The target is a helix-turn-helix conjugative transposon-like domain-containing protein from Paenibacillaceae.

Target sequence: MEAQNDPRVVPDDEFLTLLHRAKQNDPEAVLQLIELYKGDILRVSKYIHSPAEDAVSDIILEFLELIKEQEDQDK

Starting antibody Fv, with each chain numbered sequentially: VH: EVQLVESGGGVVQPGGSLRLSCAASGFTFIASEMSWIRQAPGKGLEWVSGINPIVNFTYYRDSVKGRFTISRDNSRKTLYLQMNSLRAEDTAVYYCARRPGGGQGISRIDYWGQGTTVTVSS VL: DIVMTQTPLSLPVTPGEPASISCRSNQDFSDDDEDPTLEWYLQKPGQSPRLLIYKVSNRASGVPDRFSGSGAGTDFTLRISRVEAEDVGVYYCMQNEYIPFTFGQGTKVDIK

Here is the predicted structure of the unmutated complex.
């Protein structure tokens, strides 16, 4: 049997609360969401044909715009 | 319980179009990256396309780029694959698959639907 | 593209005996000294694939401990310590670190 180092799984209700706070421009919530998705952001940035810092910045901007416009989450 | 149910497969002629759907339930859909993975008859698995959680960033294998479009509707918890200009080599079972996003543990494709069959023949 | 090559492609087994499947990549796809995102799947006849192992050596929930994964660099192994009849099917390795994500060709495990 192998014990594994799984990172903490964020419960769905906690994630949705964080998303709601970020939509209301809570900067702590925005930073927490970016941190939760840092791995995804970095992986996606490898797909963009531009310098890594510019690609990451563009993805973060898209992420923040999506948060501001709409998230629709049924339970 | 996580469920992924694909639909929209069928038989089409070369050059035709189909739209696949994947209805998701049992998890926070917006938090997950979604993928389409296909399997031609008697062949192995082939990743087709993915869409990043939340930001809807999309990516494709080269052979489908420009012909297939992945999208998602977070309010309906549904993943889509619009397939245009279909070719005989696109014939396969198409699976919807989930990769948990940030805060959902180590990245891995952990759930697959049952698949929907696309047949491109003249 | 990262090409994943499995050997053998066909593996007849006797229940109770160990089995091993090799998966090799044409290039190292790990970042730093972290284990790469290398996964193993089982597709039983008539079923969708099921995740067995992720990040080289972590067993997915509900996977029996007779399954284990190991490897580093470009060489990875799935081992079944004592094969059971229910283990028949096609086993795939997959790298899901770099786009396009790629699978090995599959290894068909069958009872002799």
């Amino acid at each position: 049997m192998e014990a594994q180092n799984d990172p903490r799984v964020v419960p769905d209700d906690e994630f949705l609360t964080l998303l709601h706070r970020a939509k209301q421009n809570d900067p702590e919530a925005v930073l927490q969401l970016i941190e939760l998705y840092k791995g995804d952001i970095l992986r996606v940035s490898k797909y963009i044909h531009s310098p890594a810092e510019d690609a990451v910045s563009d993805i973060i901007l898209e992420f923040l715009e999506l948060i501001k416009e709409q998230e629709d989450q049924d339970k | 319980e996580v469920q992924l149910v694909e639909s929209g497969g069928g038989v089409v002629q070369p050059g035709g179009s189909l739209r696949l759907s994947c209805a998701a339930s049992g998890f926070t859909f917006i938090a997950s990256e979604m993928s389409w993975i296909r399997q031609a008859p008697g062949k192995g698995l082939e990743w087709v396309s993915g869409i990043n959680p939340i930001v809807n960033f999309t990516y494709y294998r080269d052979s489908v780029k420009g012909r297939f479009t992945i999208s998602r509707d977070n309010s309906r918890k549904t993943l889509y694959l619009q397939m245009n200009s279909l070719r005989a080599e696109d014939t396969a079972v198409y699976y919807c698959a989930r990769r948990p996003g940030g805060g959902q543990g180590i990245s891995r494709i952990d759930y697959w639907g049952q698949g929907t069959t696309v047949t491109v023949s003249s | 593209d990262i090409v994943m090559t499995q050997t053998p492609l066909s593996l007849p087994v006797t229940p109770g005996e160990p089995a091993s499947i090799s998966c090799r990549s044409n290039q190292d796809f790990s970042d730093d000294d972290e284990d790469p995102t290398l996964e193993w799947y089982l597709q039983k006849p008539g079923q969708s694939p099921r995740l067995l192992i992720y990040k080289v050596s972590n067993r997915a929930s509900g996977v029996p401990d007779r399954f284990s994964g190991s490897g580093a660099g470009t060489d990875f192994t799935l081992r079944i310590s004592r094969v059971e009849a229910e283990d028949v099917g096609v086993y795939y390795c997959m790298q899901n670190e770099y786009i396009p994500f790629t699978f090995g060709q599959g290894t068909k495990v069958d009872i002799k």

All structures and binding outcomes here are computed predictions, not measurements.

## Variant 1

Heavy Ile30Leu/Gly103Thr with light Ser57Thr is probably indistinguishable in predicted affinity from the running best, the starting design. Heavy Ile30 only grazes target Phe15, Leu19 and Tyr37, and leucine settles against Gln70 instead. Heavy Thr103 loses glycine's backbone hydrogen bond to target Val10, while neighbouring Gln104 gains one to target Leu36, so the changes may cancel. Light 57 makes no lasting contact either way. Nothing is kept.

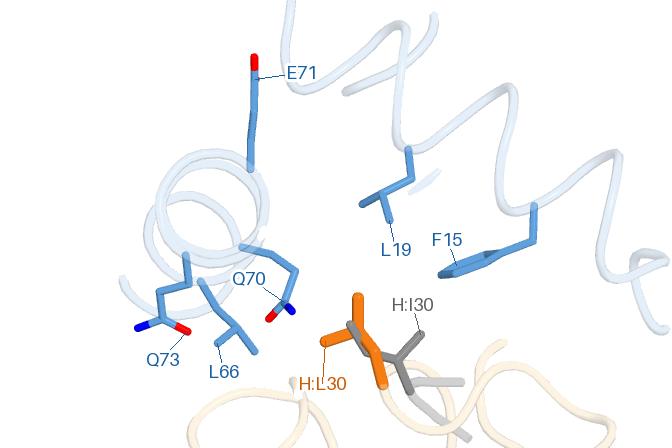
Heavy Ile30Leu near target Phe15, Leu19 and Gln70, with the old side chain gray, the new one orange and target residues blue. Here and below, any dashes link polar atoms that lie close in one sampled model; the text follows the consensus of the predictions, so the two can differ.

## Variant 2

For heavy Gly102Pro/Ile106Val with light Phe101Lys, no effect on affinity is expected. In heavy CDR-H3, proline trades a backbone hydrogen bond to target Asp40 for packing against Leu36 and Tyr37, while the shorter valine lets go of target Asp6 and Pro7. Heavy Arg99 gains a salt bridge to target Asp40, perhaps compensating. Neither residue at light 101 engages the target. The starting design stays.

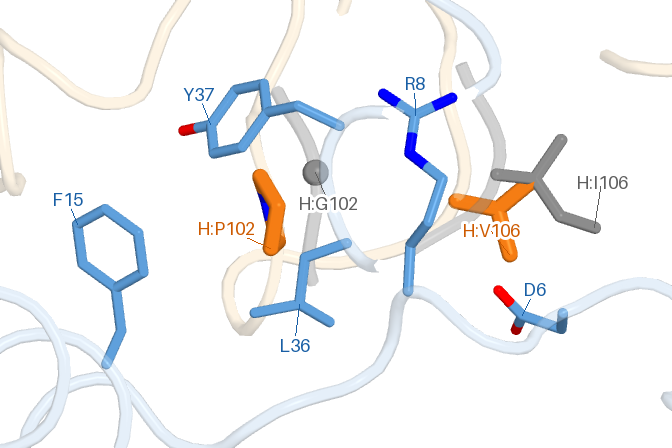
Heavy Gly102Pro/Ile106Val near target Asp6, Leu36 and Tyr37, with the old binder laid onto the new pose.

## Variant 3

The binder takes heavy Ile30Phe/Val55Leu, and the prediction is stronger binding. Where isoleucine made glancing contact, the CDR-H1 phenylalanine lies against target Leu19, Leu66, Ile67 and Gln70. In CDR-H2, leucine keeps target Glu62 and reaches Ile59 too. The pose shifts, with heavy Asn52 gaining a hydrogen bond to target Asp40 as heavy Gly102 and Gly103 lose their backbone bonds. Both larger side chains plausibly bury more nonpolar helix surface, though their contributions cannot be separated. This becomes the running best.

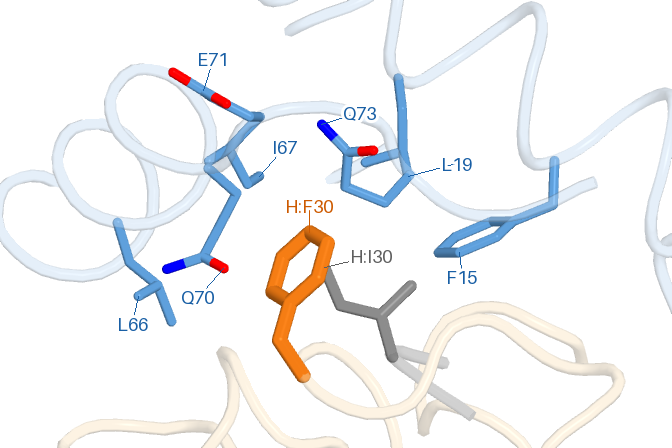
Heavy Ile30Phe among target Leu19, Leu66, Ile67 and Gln70.

## Variant 4

Heavy Asn52Leu with light Asp32Tyr is predicted to bind more loosely than the running best. Heavy Asn52 hydrogen-bonds to target Asp40 and touches Val44. Leucine is similar in size but offers the carboxylate only hydrocarbon, and it loses Val44. Nearby, heavy Ile54, Leu55 and Tyr59 also shed contacts. Light 32 stays clear of the target, so I suspect the missing hydrogen bond. Both substitutions are dropped.

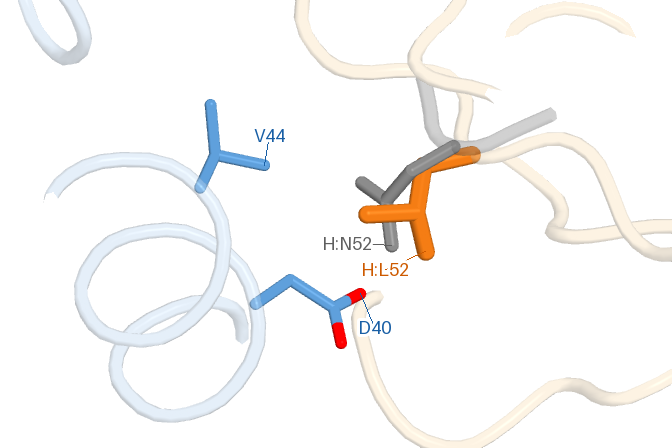
Heavy Asn52Leu beside target Asp40 and Val44.

## Variant 5

The predicted effect of heavy Ser32His/Gly101Ile on affinity is beneficial. Heavy Gly101 hardly meets target Tyr37, whereas isoleucine fits against Phe15, Leu36 and Tyr37. Heavy His32 brushes target Asp12, which serine did not hold, and heavy Thr28 gains hydrogen bonding to that aspartate. Contacts with target Leu66 and Arg8 are lost. Covering a hydrophobic patch with a branched side chain seems the likelier source of the gain, but both substitutions enter the running best together.

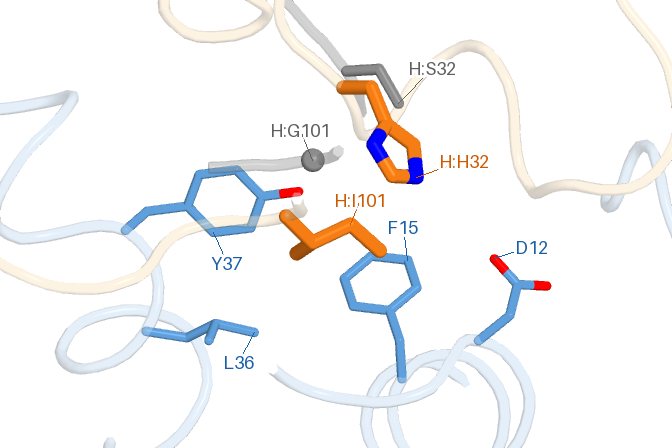
Heavy Ser32His/Gly101Ile with target Asp12, Phe15, Leu36 and Tyr37.

## Variant 6

With heavy Ile54Val/Phe57Ala and light Asp32Tyr, tighter binding is predicted. Heavy Val54 gives up target Ile59 but remains nestled among Tyr37, Asp40, Ile41, Val44 and Phe63. Heavy Ala57 keeps target Val44 and releases Tyr47. Light 32 again makes no steady contact. These losses do not explain an improvement, although smaller side chains might let CDR-H2 seat with less strain. All three substitutions carry forward.

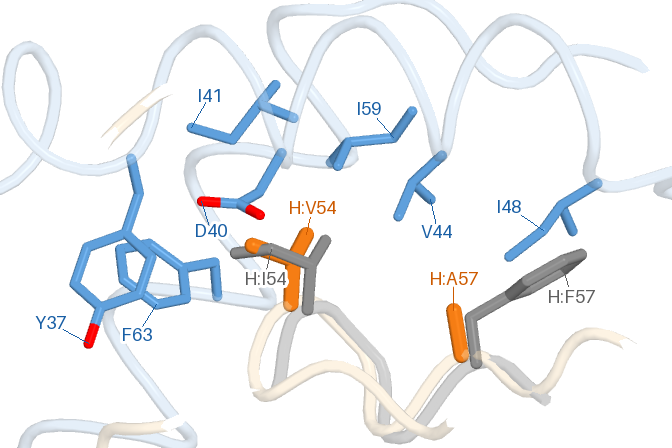
Heavy Ile54Val/Phe57Ala against target Tyr37, Ile41, Val44 and Phe63.

## Variant 7

Heavy Thr28Ile with light Ser30Thr/Ile99Leu is expected to bind more weakly than the running best. Heavy Ile28 packs against target Asp12, Phe15 and Leu16, but the backbone hydrogen bond that threonine made to Asp12 disappears. Heavy Phe30 also slips off target Phe15 and Ile67. Light Leu99 loses isoleucine's hold on target Tyr47, and light 30 remains out of contact. Either chain could be responsible, and the variant is set aside.

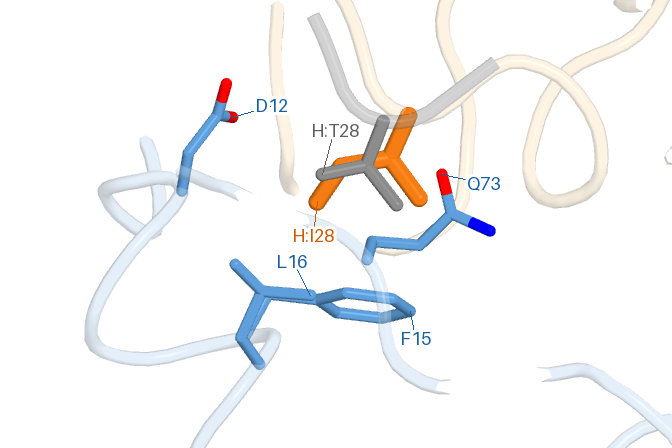
Heavy Thr28Ile beside target Asp12, Phe15 and Leu16.

## Variant 8

For heavy Ala31Asn with light Tyr54Glu/Tyr98Trp, the expected effect on affinity is severely detrimental. Heavy Ala31 rests on target Phe15 while its backbone hydrogen-bonds to Tyr37. Asparagine bonds to Tyr37 but loses Phe15, the pose shifts, and heavy Thr28 and Phe30 shed contacts. Light Glu54 loses a faint touch on target Asn5 and Asp6, while light Trp98 leans more firmly on target Lys46. Crowding at heavy 31 is a plausible cause. None of these is retained.

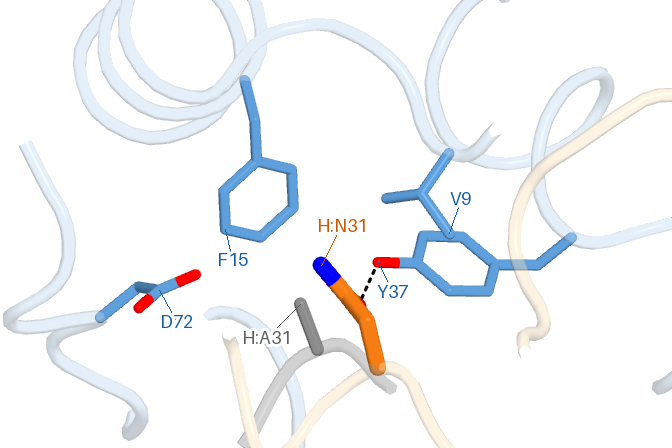
Heavy Ala31Asn near target Phe15 and Tyr37.

## Variant 9

The binder takes heavy Ala31Leu with light Phe101Gln, and predicted binding is greatly impaired. Heavy Leu31 finds target Phe63 but gives up both Phe15 and the backbone bond to Tyr37. Again the pose moves and heavy Thr28 comes away from the target. Light Phe101, which by now packs against target Arg43, becomes a glutamine that only skims it. Polar and nonpolar replacements at heavy 31 thus accompany similar disruption, suggesting a size limit, though neither is tested alone. The running best stands.

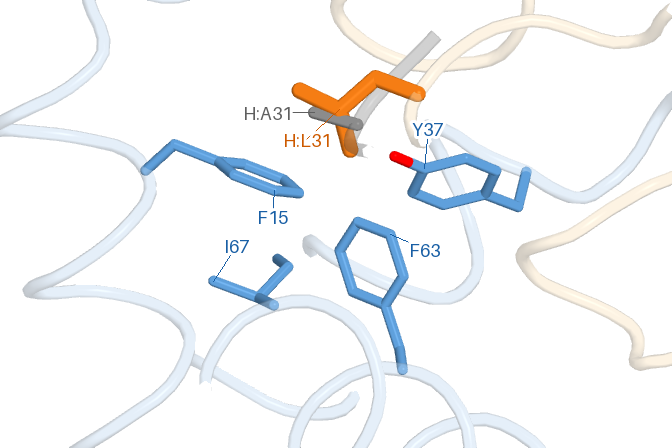
Heavy Ala31Leu among target Phe15, Tyr37 and Phe63.

## Variant 10

Light Tyr98Glu/Phe101Tyr is predicted to bind about as well as the running best. In CDR-L3, glutamate turns a marginal contact into a salt bridge with target Lys46, and tyrosine adds a hydrogen bond to target Arg43 while preserving the packing. Heavy Ala57 loses target Val44. The new polar pairs look attractive, but may only repay the cost of displacing water. Neither substitution is adopted.

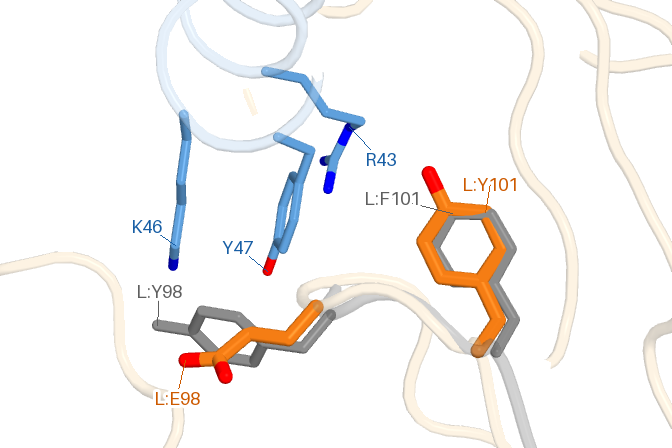
Light Tyr98Glu/Phe101Tyr with target Arg43, Lys46 and Tyr47.

## Variant 11

From heavy Glu33Asn with light Tyr98Glu, no change in affinity is expected. Heavy Glu33 forms a salt bridge with target Arg43 but sits close to the like-charged Asp40. Asparagine removes both attraction and repulsion and hydrogen-bonds to Asp40, plausibly an even trade. This time light Glu98 only grazes target Lys46 and Tyr47, so its earlier salt bridge looks unreliable. The running best is unchanged.

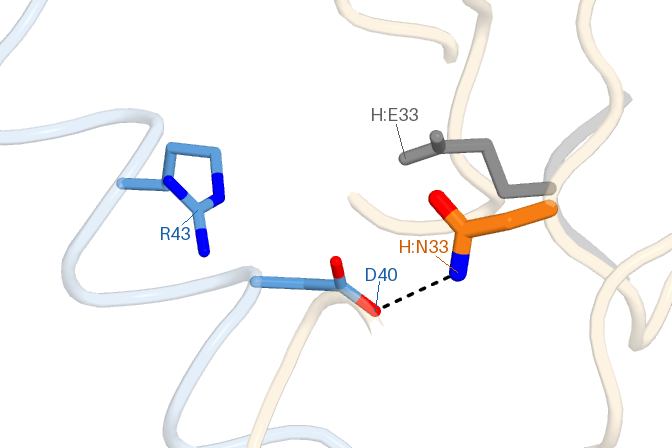
Heavy Glu33Asn beside target Asp40 and Arg43.

## Variant 12

The binder receives heavy Leu55Met with light Ser61Val, and the prediction is much weaker binding. Methionine keeps leucine's contacts with target Ile59 and Glu62 and extends to Val44 and Ile48. Light 61 swaps a slight touch on target Gln4 for packing against Glu2. Meanwhile, heavy Pro53 leaves target Tyr37, and heavy Asn74 loses its hydrogen bond to target Gln70. The longer side chain may unseat its neighbours, but the contacts hardly account for so large a drop. The pair is discarded.

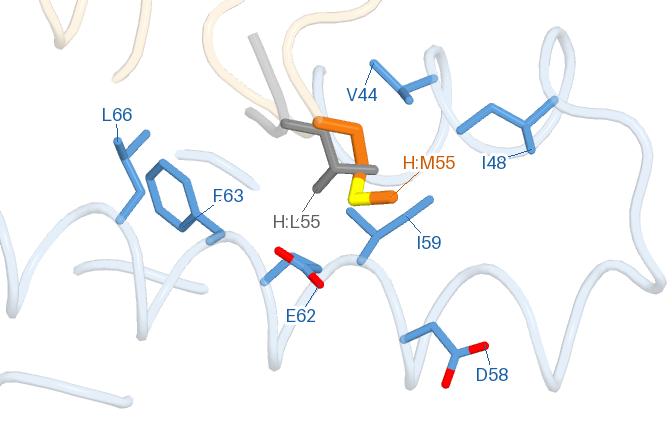
Heavy Leu55Met among target Val44, Ile48, Ile59 and Glu62.

## Variant 13

Heavy Phe30Ile/Val54Ile, which restores two starting residues, is computed to bind far more loosely than the running best. Heavy Ile30 retains target Leu19 and Gln70 and gains a backbone bond to Tyr37, but loses Phe15 and Ile67. Heavy Ile54, despite its extra carbon, loses target Phe63. The pose shifts, breaking the backbone bonds from heavy Thr28 to target Asp12 and heavy Ala31 to target Tyr37. This supports the phenylalanine and valine as a pair, and both stay.

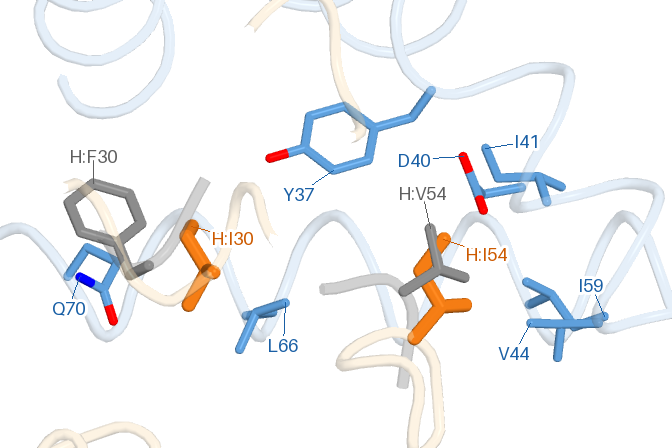
Heavy Phe30Ile/Val54Ile with target Tyr37, Ile41, Val44 and Gln70.

## Variant 14

Heavy Ile106Leu with light Asp33Ile has no predicted effect on affinity. Heavy Ile106 rests against target Arg8, and leucine disengages. Light 33 has no stable partner before or after. As with the earlier valine at heavy 106, losing this grip on the target's N-terminal loop appears to cost little, perhaps because the loop is mobile. Nothing carries forward.

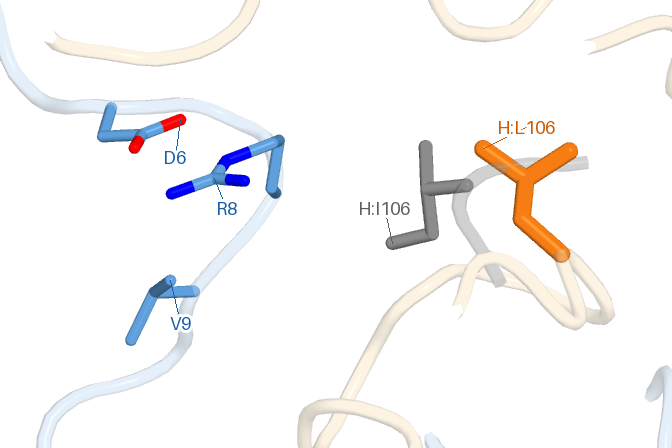
Heavy Ile106Leu near target Asp6, Arg8 and Val9.

## Variant 15

The binder takes heavy Phe27Leu/Phe30His/Arg98Ile, and modelled binding weakens. Heavy His30 keeps target Gln70 but loses Phe15, Leu19 and Ile67, consistent with a smaller, polar ring suiting that hydrophobic surface poorly. Heavy 27 scarcely touches target Asp12 in either form, and heavy 98 makes no steady contact, though either could affect loop shape. The running best is retained.

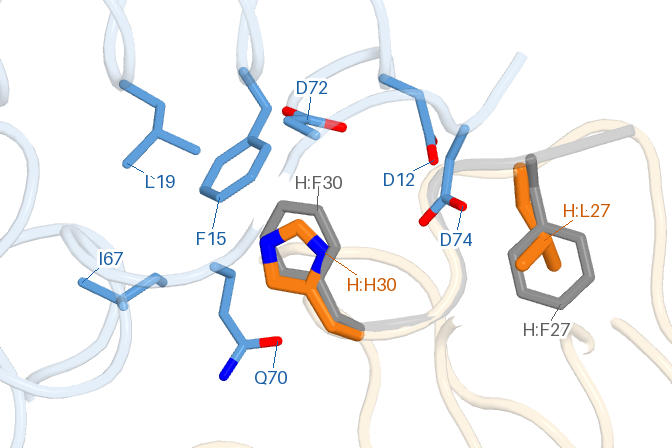
Heavy Phe27Leu/Phe30His near target Asp12, Phe15, Leu19, Ile67 and Gln70.

## Variant 16

Heavy Phe30Tyr/Ile101Asp with light Tyr98Phe is predicted to be much looser in binding than the running best. Heavy Tyr30 preserves most of the ring's packing and adds target Gln73 and a hydrogen bond to Lys23, but loses Phe15. Heavy Asp101 keeps target Phe15, abandons Leu36 and Tyr37, and brings a negative charge close to Asp12. Light 98 remains marginal. Charge on the hydrophobic patch is the likeliest cause, so tyrosine at heavy 30 cannot be judged separately. The variant is not kept.

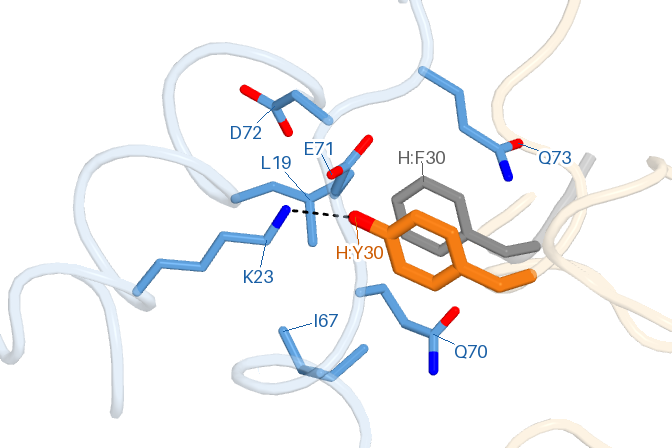
Heavy Phe30Tyr with target Leu19, Lys23, Ile67, Gln70 and Gln73.

## What the predictions favor

The overall best is variant 6, which carries heavy Ile30Phe/Ser32His/Ile54Val/Val55Leu/Phe57Ala/Gly101Ile and light Asp32Tyr. It is predicted to bind far better than the start, with a confidently modelled interface.

Final sequence: VH: EVQLVESGGGVVQPGGSLRLSCAASGFTFFAHEMSWIRQAPGKGLEWVSGINPVLNATYYRDSVKGRFTISRDNSRKTLYLQMNSLRAEDTAVYYCARRPIGGQGISRIDYWGQGTTVTVSS VL: DIVMTQTPLSLPVTPGEPASISCRSNQDFSDYDEDPTLEWYLQKPGQSPRLLIYKVSNRASGVPDRFSGSGAGTDFTLRISRVEAEDVGVYYCMQNEYIPFTFGQGTKVDIK

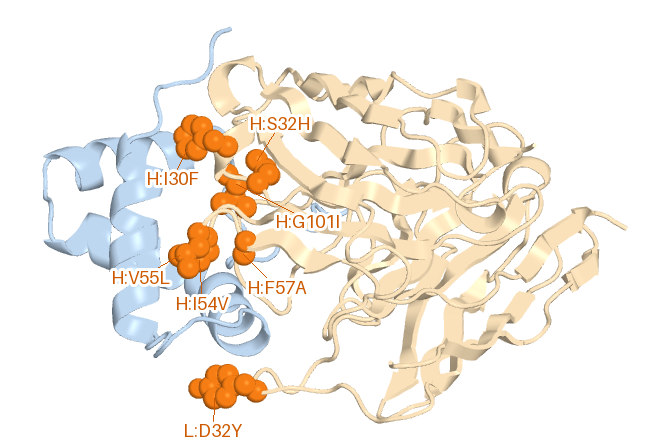
The final complex, with the target pale blue, the binder pale orange and side chains that differ from the start as orange spheres.

The predictions favor a heavy chain fitted closely to the target's hydrophobic helix faces, although every preference is inferred from combined substitutions. Phenylalanine at heavy 30 covers target Phe15, Leu19 and Ile67, and isoleucine at heavy 101 covers Phe15, Leu36 and Tyr37. Heavy 31 does best as a small alanine. In CDR-H2, the favored set is a compact valine at 54 against target Tyr37, Ile41, Val44 and Phe63, leucine at 55 against Ile59 and Glu62, and alanine at 57.

The polar contacts worth preserving run from heavy Asn52 to target Asp40, and from the backbones of heavy Thr28 and Ala31 to target Asp12 and Tyr37. On the light chain, Ile99 and Phe101 pack against target Tyr47 and Arg43, but extra polar pairing nearby brings no predicted gain.

The predictions argue against bulk at heavy 31, a smaller or polar side chain in place of heavy Phe30, negative charge at heavy 101 and a nonpolar residue at heavy 52. They also discourage gaining contacts at one position when its neighbours lose their hold.